The binder covers a largely helical surface of a DUF5082 domain-containing protein from Enterococcus, where leucine, isoleucine and aromatic side chains lie among acidic and other polar ones. It is a 63-residue minibinder with two helices, a connecting loop and a tail.

Target sequence: MWGGYQFDKAGNIISRSKGNAQLAQHEANKEIERLTTLRKKMIQVNGGLSSAQEIFIDAMQAKAITTGYKHIIQTEIDGLTKWLKKEIENAHELWQHTKADAQRWGQHLSETEKITALAEGNVTEFSTVHQPVNEYETILTMLRNIQAELDQLLAQIKATIDQQVATDSELANYFS

Starting binder: NKQKIKNIERLEKEIEDYLKNESGKAFELAKIPLNTSLDFLKDGKKIVKFFSGESDSKSLFDF

This is the structural model for those sequences.
């Protein structure tokens, strides 16, 4: 598996990071199940839960979900970022290789004739490098924006939980 | 000359097919983090509403 993606021998995508998202969700669900069991045990032993105990369990469940999402989204972003950077390198290498192949096959053609023949097939430095690189850079910018939005949502969730903790001194002792 | 022109045309076809395939991969791969992030936004909004008192649920996972 490569950055949450699987490829066949020809380089085609045969699997995507849905499996990684499902794995991170599975890990979060296991922690939620543990906390649900803990809630039931506390009710059985104590005959109920205090408000602080309920908030504590709810906060830990929220933390498990957010940690799961953070982990898998970061893995997906990192994998695609690495792949896109390699594809940018590949675009530049492809153009250099294409020129070298044209030199081999077009020995008796002038440089202008070689470039014209390639351009008739829409093989130019613009089509081979600049167009795909611009597309890859656009996607990289989108990934940076997703990372920024993830960070903002994580901060909002933390701030919301922290405000609830600050309102309840008993709950503050659990998080200290 | 004629064979060399055919060789260049074959090279052009191979390059064009490669570029088309790679662009398709990039587009499909970009959907993955986007879709996961949208799922997180939905669940994150539920979490924020719950702790802000805007939810009727007695626990986070009884929605």
């Amino acid at each position: 598996m490569w950055g949450g993606y699987q490829f066949d021998k020809a380089g085609n995508i045969i699997s995507r990071s849905k499996g990684n998202a499902q794995l991170a969700q599975h890990e979060a669900n296991k922690e939620i199940e543990r906390l649900t069991t803990l809630r039931k045990k506390m009710i059985q032993v104590n005959g109920g839960l205090s408000s602080a105990q309920e908030i504590f369990i709810d906060a830990m469940q929220a933390k498990a979900i957010t940690t799961g999402y953070k982990h898998i989204i970061q893995t997906e972003i990192d994998g695609l970022t690495k792949w896109l950077k390699k594809e940018i390198e590949n675009a530049h290498e492809l153009w250099q290789h294409t020129k070298a192949d044209a030199q081999r096959w077009g020995q008796h053609l002038s440089e202008t004739e070689k470039i014209t023949a390639l351009a008739e097939g829409n093989v130019t430095e613009f089509s081979t490098v600049h167009q795909p690189v611009n597309e890859y850079e656009t996607i990289l910018t989108m990934l940076r924006n997703i990372q920024a939005e993830l960070d903002q949502l994580l901060a909002q969730i933390k701030a919301t939980i922290d405000q609830q903790v600050a309102t309840d001194s008993e709950l503050a002792n659990y998080f200290s | 000359n004629k064979q060399k022109i055919k060789n260049i045309e074959r090279l052009e076809k191979e390059i064009e097919d490669y570029l088309k395939n790679e662009s398709g991969k990039a587009f499909e791969l970009a959907k993955i983090p986007l879709n996961t992030s949208l799922d997180f936004l939905k669940d994150g909004k539920k979490i924020v509403k719950f702790f802000s008192g805007e939810s009727d649920s007695k626990s986070l996972f009884d929605f």

All structures and binding effects described here are predicted by a model, and experiments might show something different.

In the starting design, the binder's first helix rests on target residues including L94, W105 and L118. Its second helix runs from target W83 past Y69 to D58. Each variant is made from the best design so far and compared with it.

The first variant carries F51L, and computed binding goes down sharply. Binder F51, near the end of the second helix, lies against target D58, A59, A62 and I161. With leucine there, the model finds no reliable placement for the binder. Leucine is also hydrophobic, so the site probably depends on the size or flat shape of the ring.

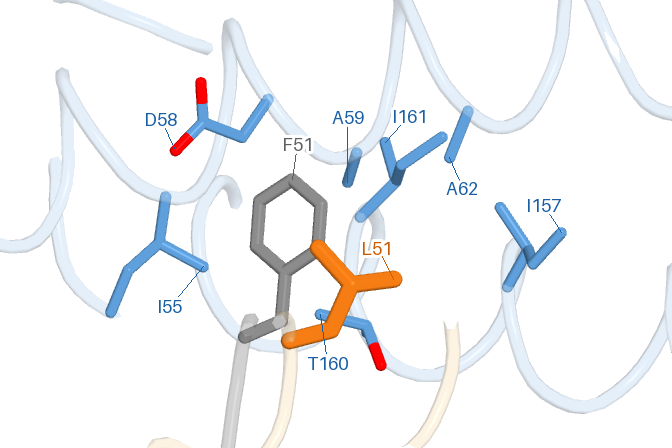
F51L near target D58, A59, A62 and I161, with the old side chain in gray, the new one in orange and target residues in blue. Throughout, dashed lines are the polar contacts of just the one model drawn; the text follows the consensus of the predictions, so the two can differ.

With L29A, computed binding is about the same. Binder L29, early in the second helix, touches target Y5, I13, L80 and W83, whereas alanine touches only target F7. The leucine appears dispensable despite its contacts, but removing it brings no advantage and the starting design stays.

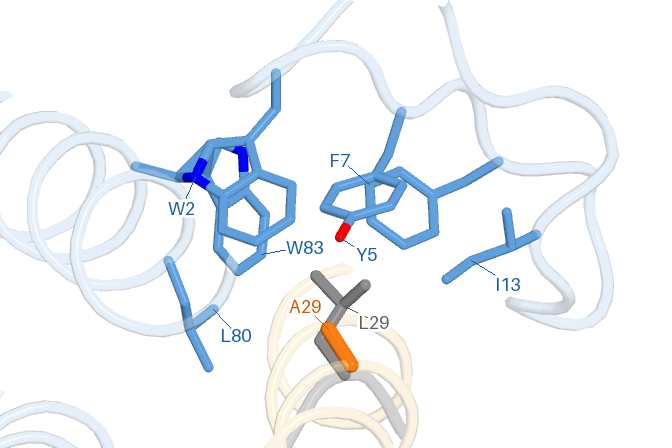
L29A among target Y5, F7, I13, L80 and W83.

The predicted effect of T36L is neutral. Binder T36, midway along the second helix, meets target I73 and hydrogen bonds to target E76. Leucine gives up that bond and lies against target I72 and I73, while binder P33 gains contact with E76. Added hydrophobic contact may offset the lost bond. Threonine is retained.

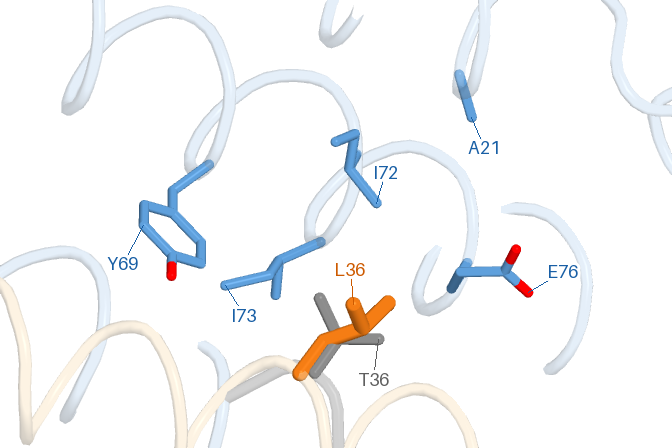
T36L beside target I72, I73 and E76.

P33V makes the design less likely to bind, by the model. Binder P33 sits within the second helix against target L80 and L143. Valine keeps L143 but exchanges L80 for E76, and nearby binder L29 and I32 lose their contacts with target I13 and E76, respectively. Although proline is usually unwelcome inside a helix, its compact ring may set a local shape that suits this surface.

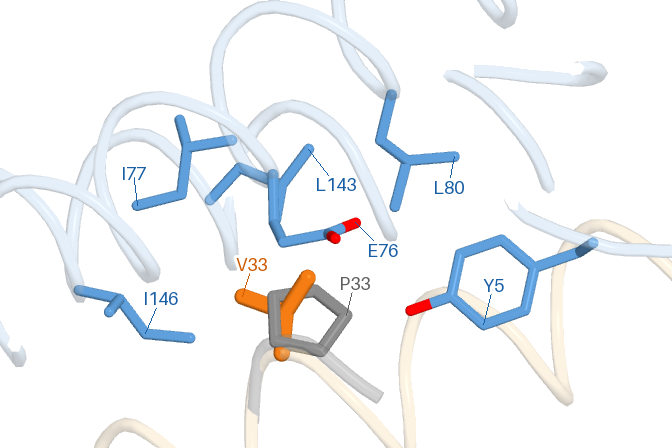
P33V with target E76, I77, L80 and L143.

Computed binding goes up with E14K. Neither side chain at this first-helix position makes a steady contact with the target, and binder L19 loses its contact with target L94, so the contacts do not explain the gain. Replacing an acid with a base might ease repulsion within a glutamate-rich stretch of the binder, or between the binder and acidic parts of the target. This variant becomes the best design so far.

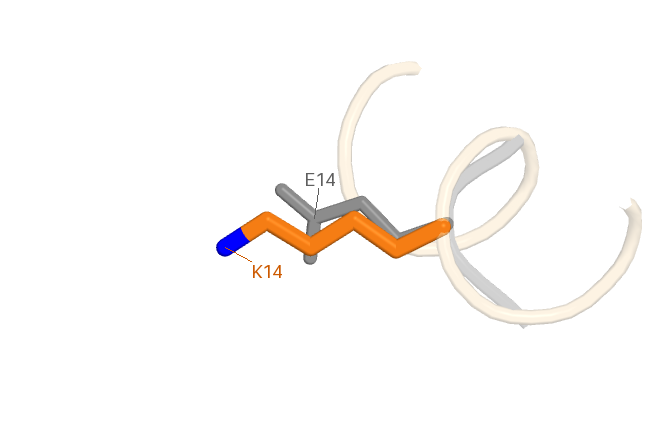
E14K, with no target residue near enough to be drawn.

Adding L41M leaves computed binding essentially unchanged. Binder L41, in the second helix, only grazes target L153, and methionine only grazes E149 and L153. Exchanging one hydrophobic side chain for another seems to matter little at this edge of the interface, and the mutation is not kept.

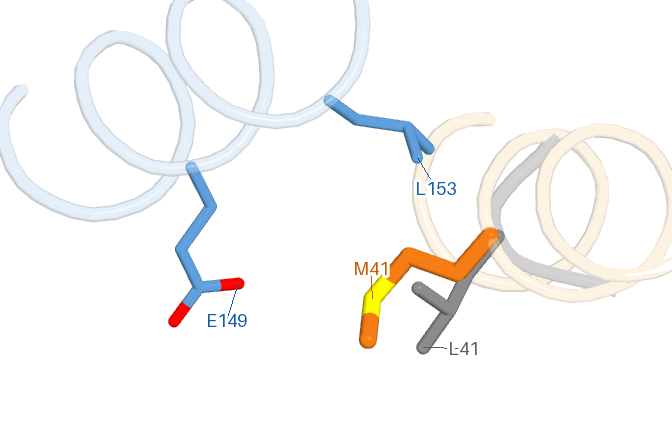
L41M near target E149 and L153.

For F40D, the predicted effect is strongly negative. Binder F40 projects from the second helix into a pocket formed by target T66, Y69, I73, L150, L153, L154 and I157. The aspartate variant has no dependable bound structure. A likely reason is that it removes a large ring and offers a charge to mostly nonpolar surroundings, where shedding water is costly.

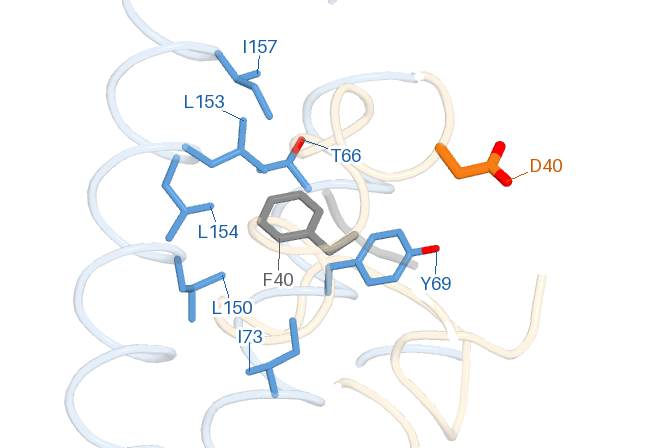
F40D overlaid on the earlier design's pose, among target T66, Y69, I73, L150, L153, L154 and I157.

F40I, at the same position, sends computed binding far down. The model cannot settle on a complex once isoleucine replaces the ring between target Y69 and L150. Hydrophobic character alone therefore seems insufficient. Isoleucine is smaller and branches close to the backbone, so it probably cannot fill the same space.

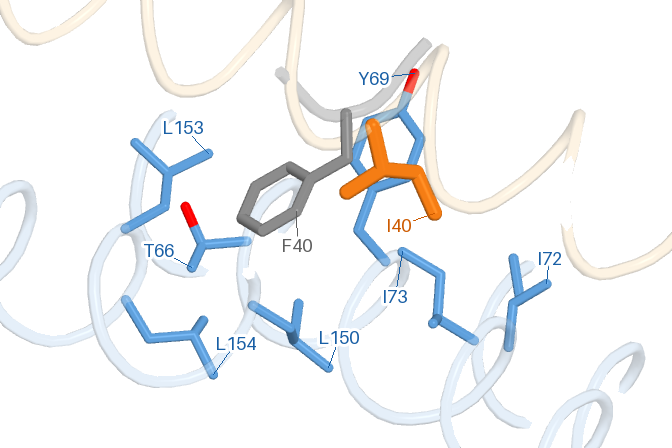
F40I overlaid on the earlier design's pose, with target T66, Y69, I73, L150 and L154.

By the model, the P33Y variant is much less likely to bind. Where binder proline fits against target L80 and L143, tyrosine leaves the binder without a convincing placement. Together with the milder loss for valine, this suggests a tight site that suits proline's shape and has little room for bulk.

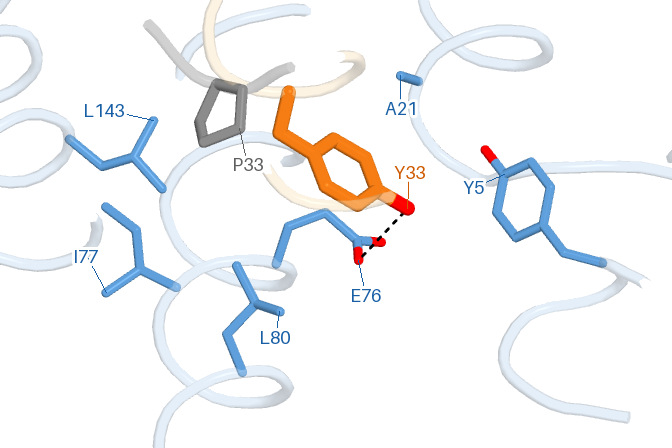
P33Y beside target E76, I77, L80 and L143.

G44W lowers computed binding steeply. Binder G44, one helical turn beyond F40, lightly brushes target L153 and I157, and no trustworthy complex emerges with tryptophan. Sparse contact at a glycine need not mean a cavity waiting to be filled. Here the lack of a side chain may be what lets the helix approach the target closely.

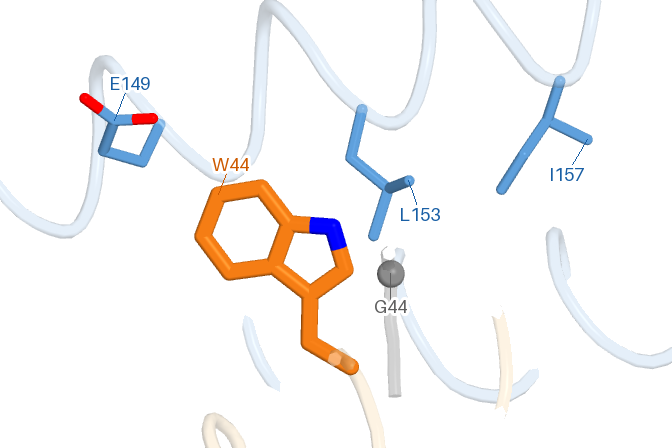
G44W near target E149, L153 and I157.

The mutation F51E has a large negative predicted effect. Glutamate replaces the ring that covers target A59, A62 and I161, and the binder's position becomes uncertain. As with leucine, loss of the ring is a plausible cause, and the new negative charge may also be repelled by target D58.

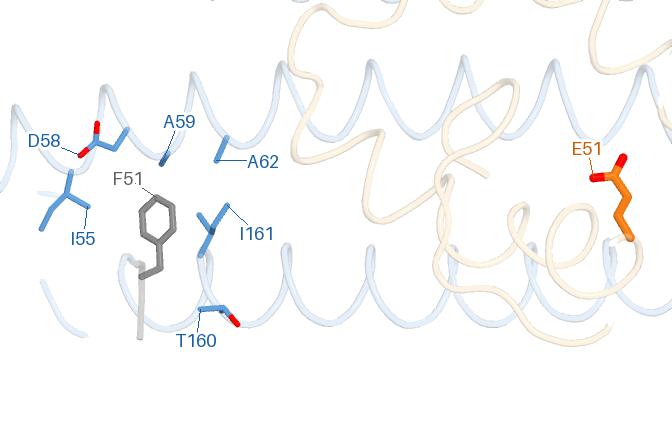
F51E overlaid on the earlier design's pose, with target D58, A59, A62 and I161.

With A30K, the design is far less likely to bind, according to the model. Binder A30, early in the second helix, places its methyl group against target I139. The lysine variant cannot be placed reliably, probably because a long, charged side chain fits poorly into a close hydrophobic contact.

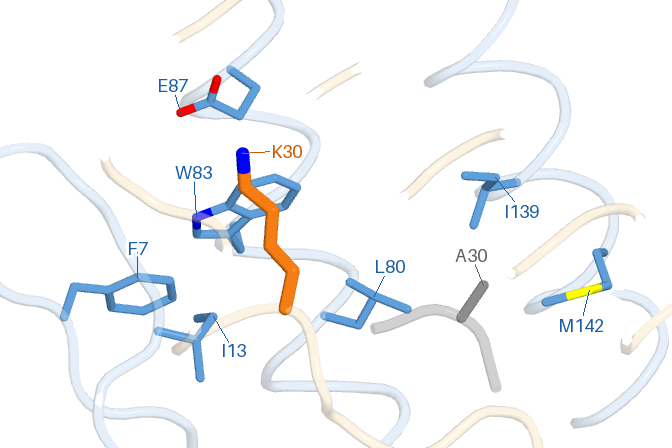
A30K overlaid on the earlier design's pose, near target L80, W83, I139 and M142.

Computed binding drops greatly with L29Y. In the best design so far, binder L29 lies against target I13, L80 and W83, while tyrosine yields no well-defined complex. Since alanine was tolerated here, the position seems to have an upper limit on size: it can lose side-chain volume, but may lack room for a rigid ring with a hydroxyl group.

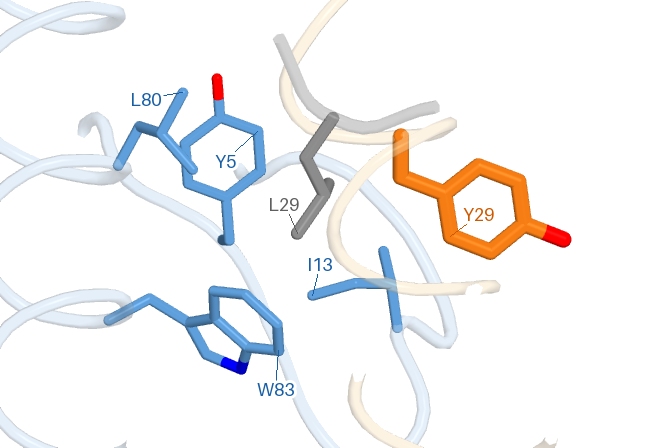
L29Y overlaid on the earlier design's pose, among target Y5, I13, L80 and W83.

F51L is next made in the design carrying E14K, and its predicted effect is again strongly negative. This time a complex is modelled, with the binder shifted. Leucine keeps target D58 and A59 and reaches I157, but loses A62 and I161. Far along the helix, binder K25, L29 and I32 lose contact with target W83, L80 and E76, respectively, and new contacts elsewhere do not compensate. The F51 ring may thus help to seat the entire helix.

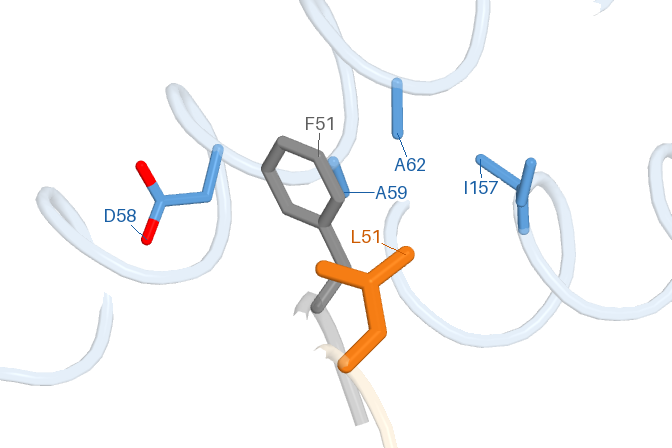
F51L near target D58, A59, A62 and I157, with the old binder superimposed on the new pose.

F40L brings a large fall in computed binding. With leucine facing the pocket around target Y69, I73 and L154, the model reaches no reliable arrangement. Leucine favors helices and lacks isoleucine's branch near the backbone, so the simplest explanation covering aspartate, isoleucine and leucine is that the pocket needs the volume and shape of the ring.

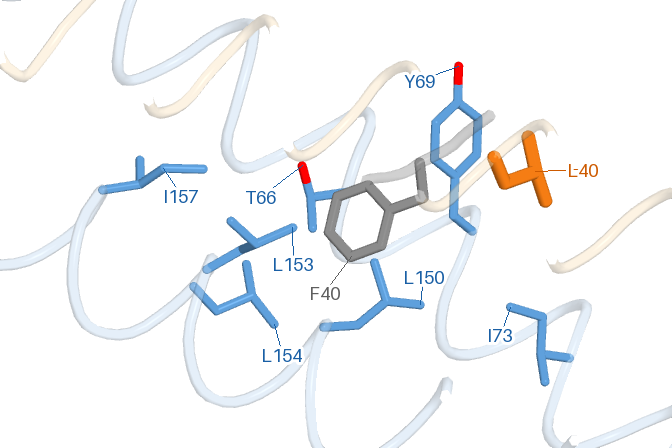
F40L among target T66, Y69, I73, L150, L153, L154 and I157.

The predicted effect of S23K is positive. Binder S23, in the loop between the helices, makes only glancing contact with target E135 in the best design so far, and so does lysine. The binder shifts, however. Its Y18 now meets target I146, I32 meets target I13 and P33 meets target I77, while its K25 leaves target W83. The first helix now lies along the target helix bearing I146, L153 and Q156.

Lysine may alter the loop's preferred shape or add a favorable charge near E135, but no direct contact accounts for the gain. S23K is carried forward with E14K.

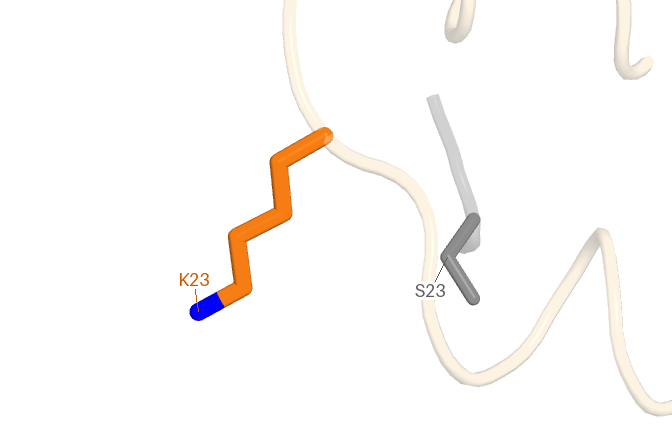
S23K with the old binder superimposed on the new pose and no target residue close enough to be drawn.

N35D leaves the design about as likely to bind, by the model. Binder N35, in the second helix, skims target Y5, and aspartate has no steady partner. The binder shifts again: its first helix leaves target L153, Q156 and T160 and returns to T98 and W105. The similar outcome suggests that this helix has more than one plausible resting place. The mutation is not kept.

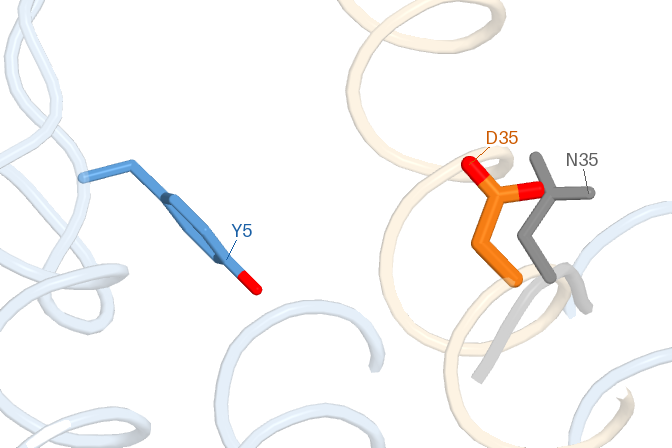
N35D beside target Y5.

With K4T, computed binding goes up. Binder K4, near the start of the first helix, touches target Q156 and hydrogen bonds to target T160. Threonine keeps the Q156 contact without that bond, and binder I32 loses its contact with target I13. These losses do not explain the improvement, although a short side chain may cost less to hold in place than a flexible lysine. K4T is kept.

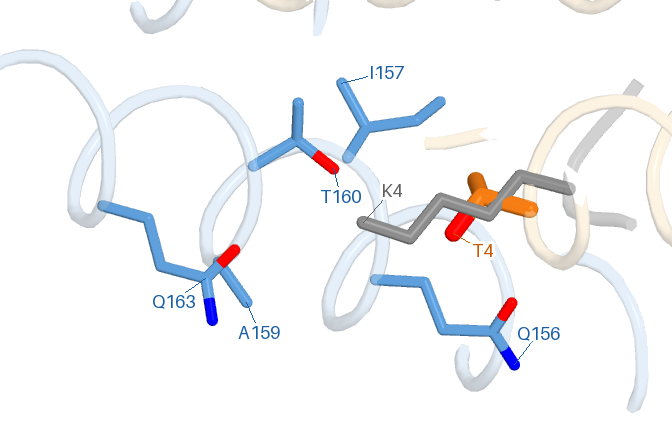
K4T near target Q156, I157 and T160.

The best design overall is K4T/E14K/S23K. Its computed binding is far above that of the starting design, and its interface is predicted with confidence.

Final binder: NKQTIKNIERLEKKIEDYLKNEKGKAFELAKIPLNTSLDFLKDGKKIVKFFSGESDSKSLFDF

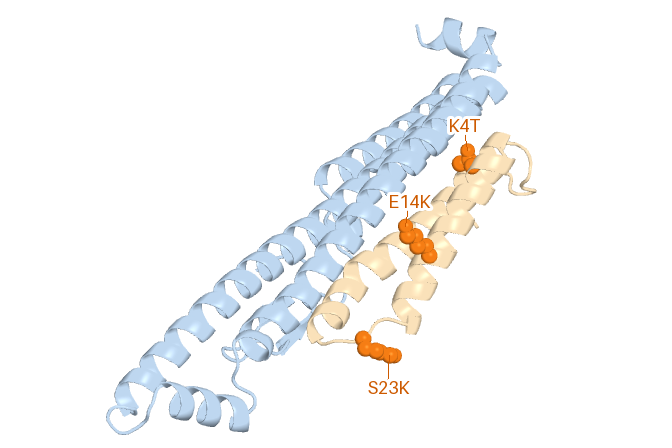
The whole final complex, with the target in pale blue, the binder in pale orange and the side chains of K4T/E14K/S23K as orange spheres.

The predictions favor a binder whose second helix carries two phenylalanines: F40 in the pocket around target Y69, I73, L150 and L154, and F51 against target A59, A62 and I161. Smaller aliphatic side chains and acids are to be avoided at both. Along the same helix, the model prefers the compact A30, P33 and G44 to the larger replacements tried. Binder position 29 accepts leucine or alanine but not tyrosine, while positions 35, 36 and 41 each tolerate the one alternative tested.

In the favored arrangement, the first helix adds a hydrophobic strip, with binder I8, L11, I15 and Y18 covering the target from I157 to M142. Beside it, binder N7 hydrogen bonds to target Q156, and binder K14, which had no steady partner when introduced, forms a salt bridge with target E149. The predictions thus favor preserving the close fit of the second helix, with threonine at binder position 4 and lysines at positions 14 and 23, near the target's acidic side chains.